# Side-chain swaps in a nanobody against a DUF2007 protein

Our target was the DUF2007 domain-containing protein from Spirochaetota: MKTIYSSAFQDDAVVLLSLLHSAGIEGAIMADKMHSMNPLFSFSSMGFDIIVPDEAEEDALALAKDYRERKIKNHP

Here is the starting nanobody, numbered straight along the chain rather than by an antibody scheme: QVQLVESGGGLVRTGGSLRLSCAASGSSVRILSAKWYRQAPGLQREWIATILSKGYREYASSVEGRFTGSRENEETVYLYLNNLEPEDTAVYYCEVFDLSSLRSYWGQGTQVTVSS

Structure prediction before any mutation:
Amino acid sequence: MKTIYSSAFQDDAVVLLSLLHSAGIEGAIMADKMHSMNPLFSFSSMGFDIIVPDEAEEDALALAKDYRERKIKNHP
Amino acid sequence: QVQLVESGGGLVRTGGSLRLSCAASGSSVRILSAKWYRQAPGLQREWIATILSKGYREYASSVEGRFTGSRENEETVYLYLNNLEPEDTAVYYCEVFDLSSLRSYWGQGTQVTVSS
Repeated sequence: MKTIYSSAFQDDAVVLLSLLHSAGIEGAIMADKMHSMNPLFSFSSMGFDIIVPDEAEEDALALAKDYRERKIKNHP
Repeated sequence: QVQLVESGGGLVRTGGSLRLSCAASGSSVRILSAKWYRQAPGLQREWIATILSKGYREYASSVEGRFTGSRENEETVYLYLNNLEPEDTAVYYCEVFDLSSLRSYWGQGTQVTVSS
């Protein structure tokens, strides 16, 4: 499993995950519930990582790249 | 707009082989992946294969070892059907994910008929 995308926002990760599934790439969101704040680790911190199988990494990265570029054009 | 055409179906005897193709056309088409499905009369549509651009291939257990997916280019995907049996008779569909539009598209299907 490889992390190919990270977002602070769950809805952002969910949208990309749905695109990955539409493309036939098995993916999952890993929420970091161990992110807690003392100065280095925050309990309020939420990271949403998308993981994919190793063999799908390159295709998933290509999709994530185009997704990010399209988001930037639509919400500069 | 992306347009899909499946082809390569037909009538074949048990033990025979066919090559299905799924060809996409349109401005700036870049197929990331193709999924193959089939639907026999009166049954639910069944996923049978997923083909990514970088060599990853996944097959349903019902066809693994007999069917092989491949890619010609960013616009065309093939599915090779070997050792066909009458239970493989179905309309075969491809669904592609186009990277340029970030959308999935379906073809209209191609009939495969396997006679005993």

Every structure and binding outcome here was predicted by a computer model, and none was measured.

## 1. S33E

Let's begin in the binder's CDR1 with S33E, at a serine that hydrogen-bonded to the backbone of target A23. This candidate badly underperformed the starting design in silico. It had no reliable docking, perhaps because a long, charged glutamate could not stand in for a small hydroxyl against the target backbone.

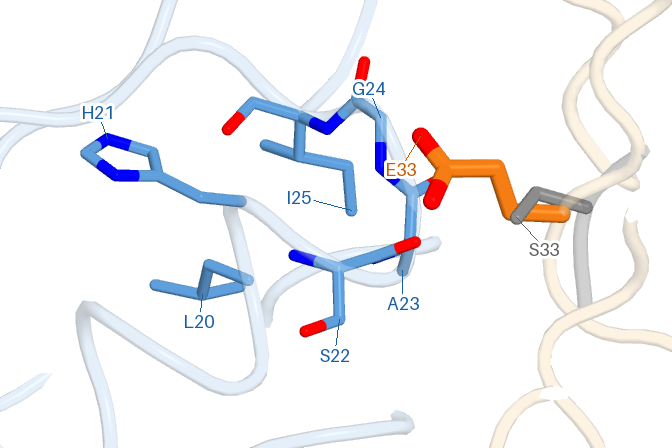
S33E overlaid on the earlier pose near target A23 and G24, with the old side chain gray, the new one orange and target residues blue. Each close-up shows one of several predicted models, with close polar atoms joined by dashes; the text goes by what most predictions agree on, which may be fewer bonds.

## 2. L52F

In CDR2, L52F replaced a leucine that rested against target I25, A56 and D59. The candidate roughly matched the start in silico and was not kept. The ring lay against target G24 and I25, apparently trading one set of contacts for a comparable one.

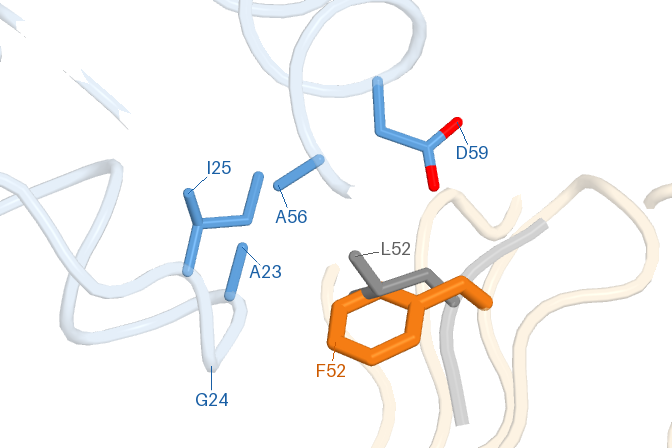
L52F beside target G24, I25, A56 and D59.

## 3. R30K+L32H

R30K+L32H changed two CDR1 residues: R30 formed a salt bridge with target D66, and L32 leaned on target D59 and L63. The pair underperformed the start by a wide margin in silico, leaving no dependable complex to inspect. Lysine's shorter reach or histidine's polarity could have been responsible, but we can't separate them.

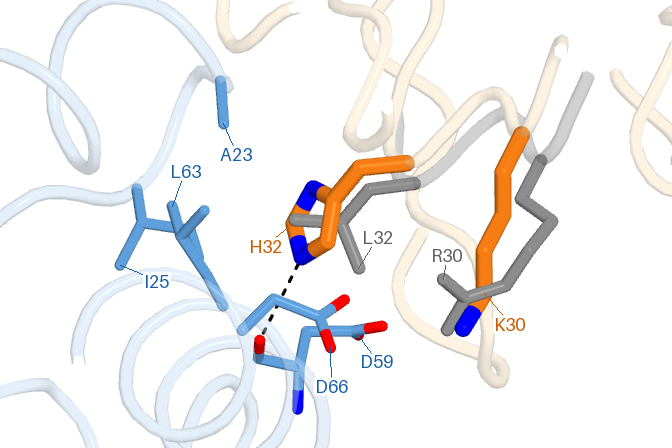
R30K+L32H with target D59, L63 and D66.

## 4. L52F+S53G

L52F+S53G combined the phenylalanine swap with a change at binder S53, which hydrogen-bonded to target D59 through both side chain and backbone. In silico, it underperformed the start. Glycine kept only the backbone bond, F52 again met target G24 and I25, and binder K54 gained a salt bridge to target E58. Since L52F alone was neutral, suspicion fell on glycine, which may have loosened the loop.

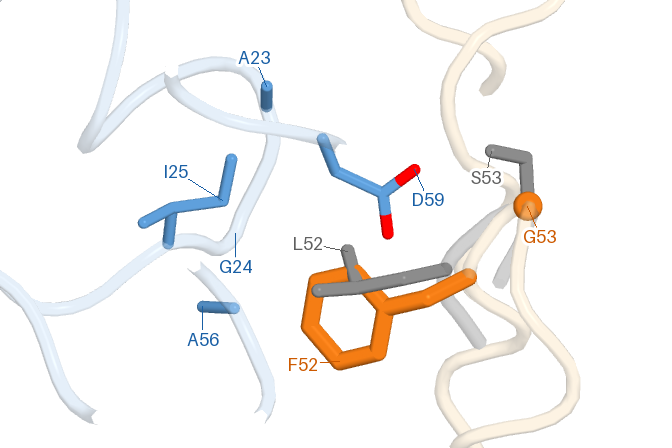
L52F+S53G near target G24, I25 and D59.

## 5. F97W

Now to CDR3, where F97W enlarged a ring nestled among target L19, S22, A23 and L63. Against the start, this swap underperformed severely in silico. The model could not place the binder with confidence, so my guess is that the largely nonpolar patch lacked room for an indole.

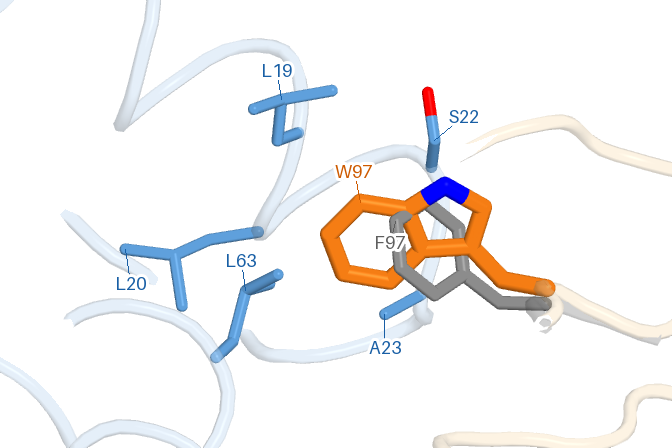
F97W superimposed on the earlier pose, among target L19, S22, A23 and L63.

## 6. Y56R+S104N

Y56R+S104N replaced a CDR2 tyrosine lying against target E55 and a CDR3 serine that only grazed target S22. This candidate outperformed the start in silico and became the best design so far.

R56 stayed against target E55, and N104 reached the backbone of target S22 with a hydrogen bond, while binder S53 lost its backbone bond to target D59. A positive charge near acidic residues may have helped, as may the longer amide; neither swap was tested alone.

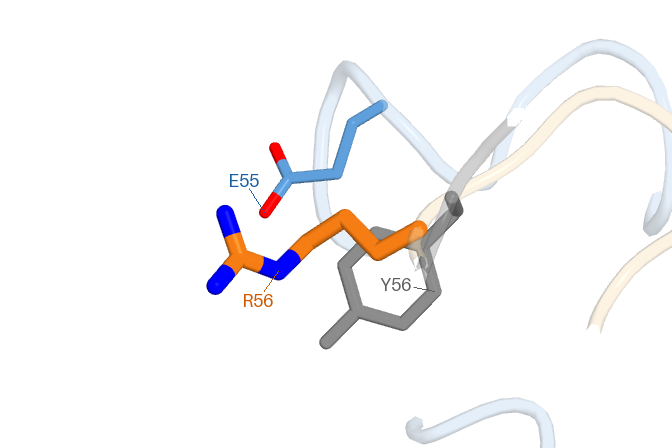
The Y56R swap next to target E55.

## 7. S33N

On that new background, S33N revisited the serine bonded to the backbone of target A23. It greatly underperformed the best design so far in silico. Yet asparagine kept the bond and added packing on A23, and binder S53 regained its backbone bond to target D59. The contacts did not explain this result.

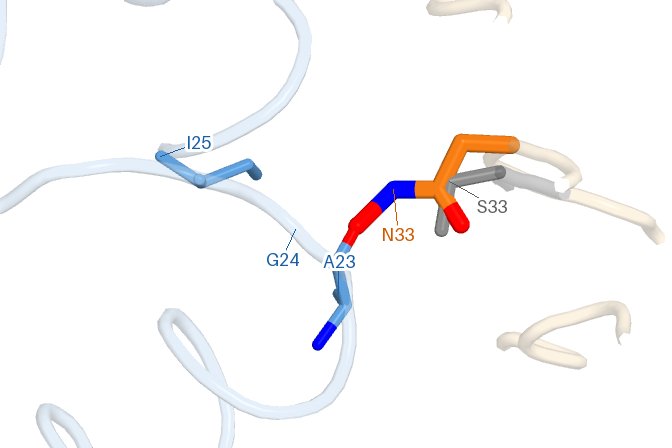
S33N facing target A23, G24 and I25.

## 8. S33V+S100R

S33V+S100R altered that same serine along with CDR3's S100, whose backbone hydrogen-bonded to target R70. Together they underperformed the best design so far heavily in silico, and no trustworthy binding mode emerged. Valine has no hydroxyl to offer target A23, and arginine would bring positive charge near target R70; either could have hurt.

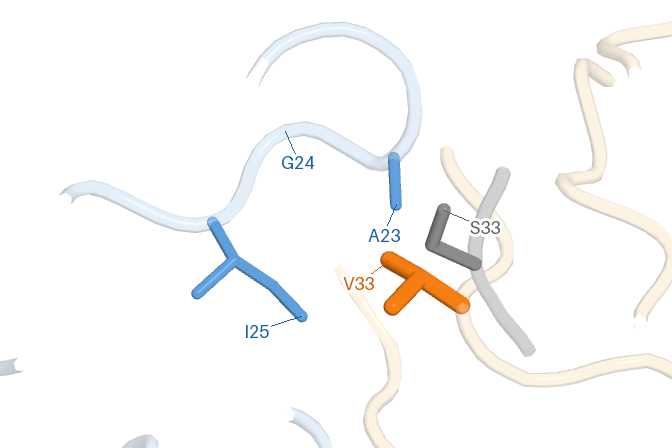
The S33V swap beside target A23, G24 and I25.

## 9. L99K+S100R

With L99K+S100R, both swaps fell in CDR3, where L99 sat against target A62 and L63 and the S100 backbone bonded to target R70. In silico, the candidate underperformed the best design so far by a long way. Its placement was uncertain. Putting lysine on a nonpolar helix face seemed a likely cost, although the arginine may have contributed.

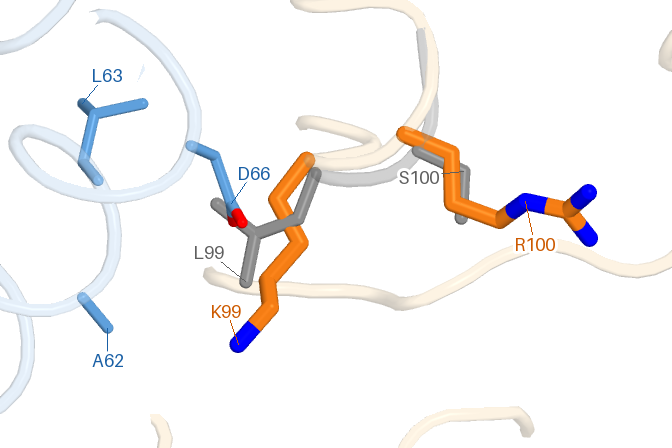
L99K+S100R near target A62, L63 and D66.

## 10. K54N+L99E

Next came K54N+L99E. In CDR2, K54 packed and formed a salt bridge with target E58, and its backbone bonded to target D59; binder L99 covered target A62 and L63. The pair sharply underperformed the best design so far in silico, with no convincing docked arrangement. Charges of both signs at position 99 had now accompanied large losses, suggesting a need for a nonpolar residue, though neither was tried alone.

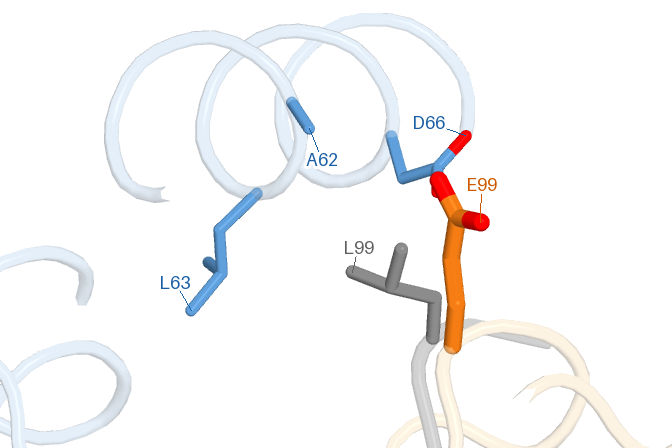
L99E laid over the earlier pose, with target A62, L63 and D66.

## 11. L102I

L102I moved one methyl branch on a CDR3 residue that lay along target R70. This candidate underperformed the best design so far dramatically in silico. Isoleucine touched target L19, D66 and R70, binder R56 gained a salt bridge to target E26, and binder S53 recovered its backbone bond to target D59. None of that accounted for the drop, so notice that more contacts need not mean better predicted binding.

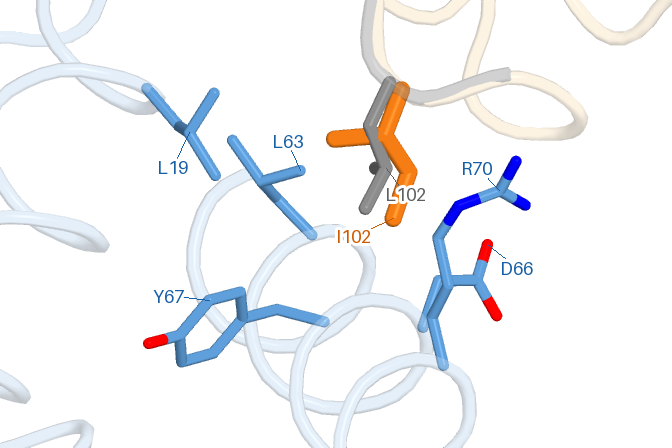
L102I among target L19, D66 and R70.

## 12. L52F

L52F returned, now in the presence of Y56R+S104N, where the leucine only brushed target A23, G24, I25 and D59. The swap outperformed the best design so far in silico and was carried forward.

The ring settled against target G24 and D59, and binder R56 picked up contact with target A56. Plausibly, the larger side chain filled a gap that leucine left in this background. A swap that had been neutral earlier was worth something in a new context.

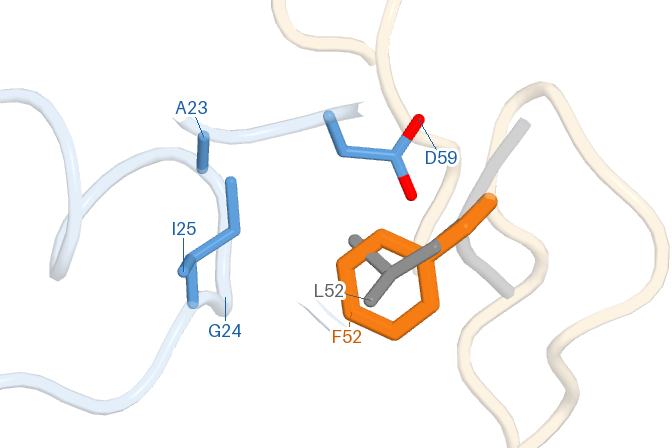
L52F against target A23, G24, I25 and D59.

## 13. K54S

K54S shortened a CDR2 lysine that by this point simply rested on target E58. In silico it outperformed the best design so far and took its place. Serine kept that contact and hydrogen-bonded to target D59 through both backbone and hydroxyl. A short donor close to the carboxylate probably served better than a long, mobile lysine.

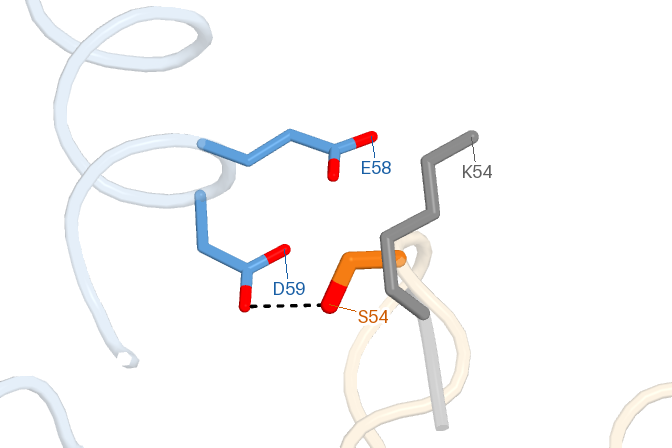
K54S with target E58 and D59.

## 14. N104Q

N104Q lengthened the CDR3 asparagine that touched target S22 and bonded to its backbone. The result was about level with the best design so far in silico, so asparagine stayed. Glutamine still hydrogen-bonded to S22, and the backbone bond to target R70 passed from binder S100 to S101, which looked like an even exchange.

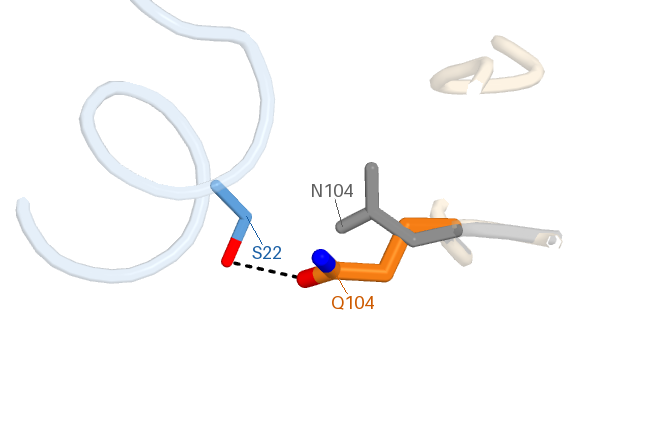
N104Q next to target S22.

## 15. E58Q+S101T

E58Q+S101T involved two binder residues at the fringe: E58 in CDR2 scarcely reached target G24, and S101 in CDR3 skimmed target R70. The candidate outperformed the best design so far in silico, and both swaps were kept.

Q58 hydrogen-bonded to target E26, and the T101 backbone to target R70. Binder R56 formed a salt bridge with target E26, giving up one with D59 and a bond to the E55 backbone, while binder N104 lost its packing on target S22. Removing a negative charge near E26 is an appealing explanation, but threonine's share was unknown.

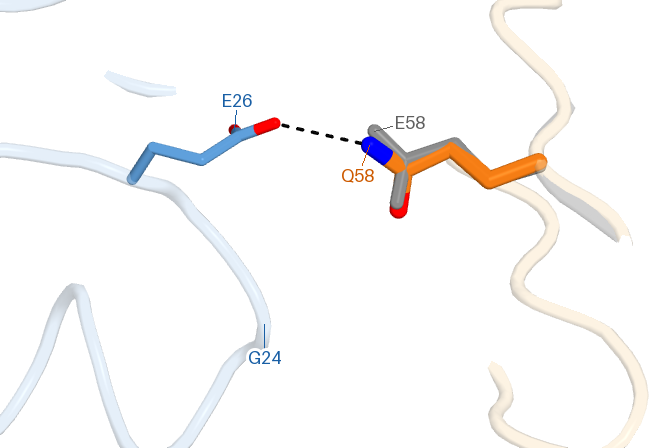
The binder's E58Q swap near target G24 and E26.

## 16. S33G

S33G removed the CDR1 side chain that bonded to the backbone of target A23. It underperformed the best design so far steeply in silico and gave no credible complex. With smaller and larger replacements both faring poorly, this site seemed to need serine's particular combination of compact size and a hydroxyl.

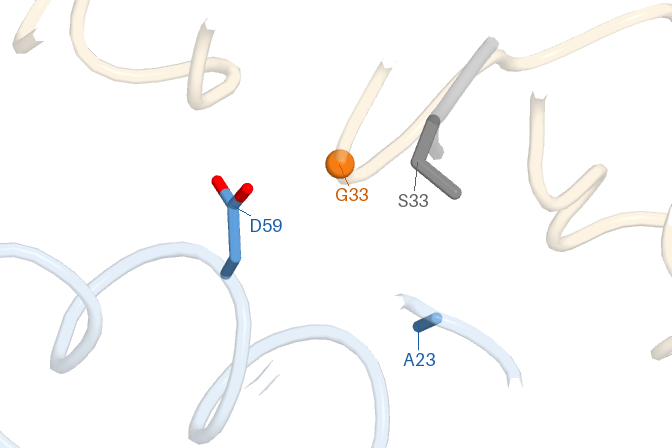
S33G with target A23 and D59.

## 17. L99W+T101V

Before L99W+T101V, binder L99 contacted target A62, L63 and D66, and the T101 backbone bonded to target R70. By a large margin, this pair underperformed the best design so far in silico.

Tryptophan lost target L63 but made a backbone bond to R70, which valine hardly reached. Binder L32 left target D59, while binder F97 and N104 gained packing on target S22. The bulky ring may have shifted the interface, though valine could share the blame.

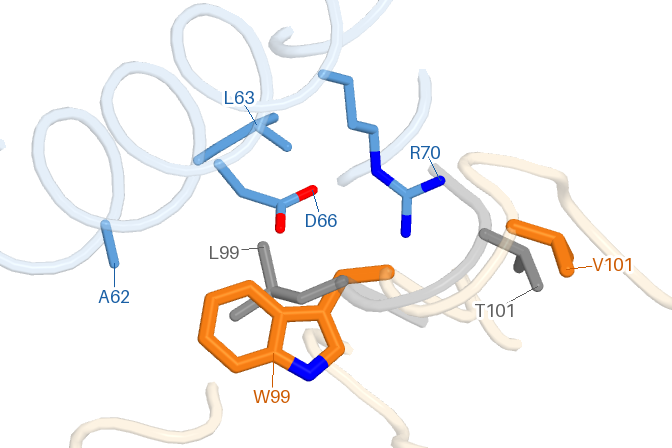
L99W+T101V along target A62, L63, D66 and R70.

## 18. S53Y

S53Y put a ring in place of the CDR2 serine that hydrogen-bonded to target D59. In silico it ran roughly even with the best design so far and was not adopted. Tyrosine made only glancing contact with target E58 and D59, and binder R56 came away from target A56. The serine's bond appeared dispensable, perhaps because binder S54 also held D59.

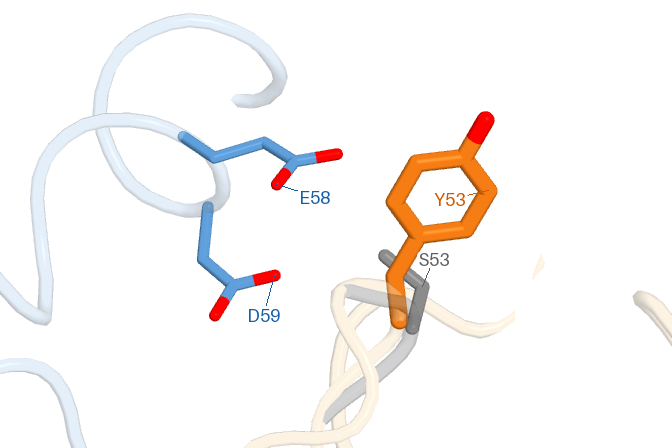
S53Y beside target E58 and D59.

## 19. R56H+N104Y

R56H+N104Y replaced an arginine that paired with target E26 and lay against E55 and A56, and an asparagine bonded to the backbone of target S22. The candidate strongly underperformed the best design so far in silico, and its docking was unresolved. Losing the positive charge or crowding S22 with a ring could each have been the cause.

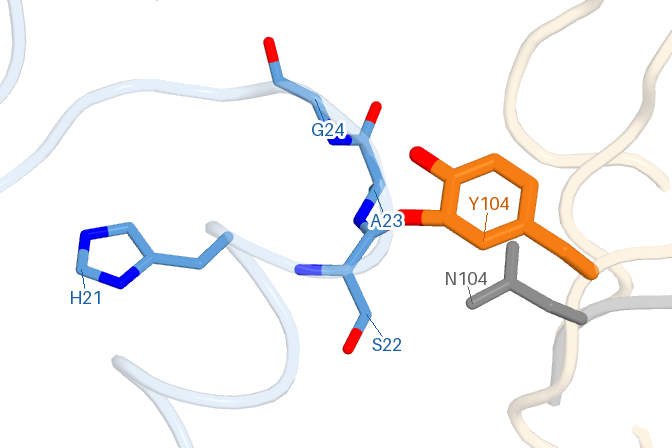
The N104Y swap near target H21, S22, A23 and G24.

## The final design and what the predictions favor

The overall best was candidate 15, carrying L52F+K54S+Y56R+E58Q+S101T+S104N. It far outperformed the start in silico, and its interface was predicted with confidence.

Here is its sequence: QVQLVESGGGLVRTGGSLRLSCAASGSSVRILSAKWYRQAPGLQREWIATIFSSGRRQYASSVEGRFTGSRENEETVYLYLNNLEPEDTAVYYCEVFDLSTLRNYWGQGTQVTVSS

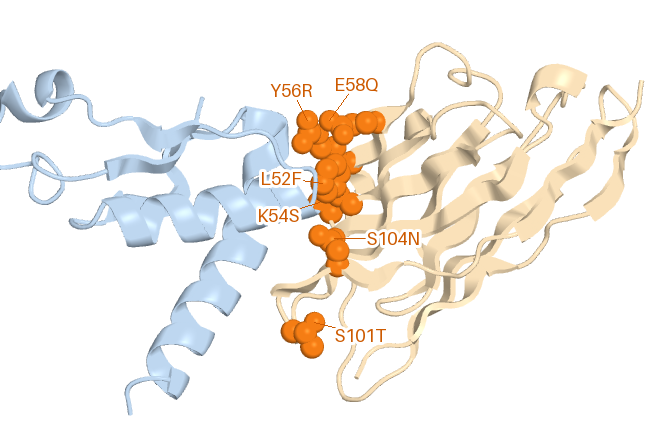
The final complex, with the target pale blue, the binder pale orange and side chains that differ from the start as orange spheres.

So what does this target want? On its helices, the predictions favor nonpolar side chains of the right shape: binder F97 against target L19, A23 and L63, binder L32 and L99 also meeting L63, and binder L102 along target R70. Beside them, the modelled interface keeps a salt bridge from binder R30 to target D66 and a backbone bond from binder T101 to target R70.

Along the backbone of target S22 and A23, they favor hydrogen-bonding partners: binder K35, an amide at 104 and, above all, serine at 33. Facing the acidic surface of target E26, E55, E58 and D59, they favor a CDR2 with phenylalanine at 52 and a small donor at 54. Arginine at 56 and neutral glutamine at 58 fit that picture, though each arrived with a second swap.

Finally, the predictions argue against replacing binder S33, enlarging F97 or moving the branch of L102. With less certainty, because the evidence came from paired swaps, they also discourage charge or extra bulk at 99, glycine at 53, and disturbing R30 and L32.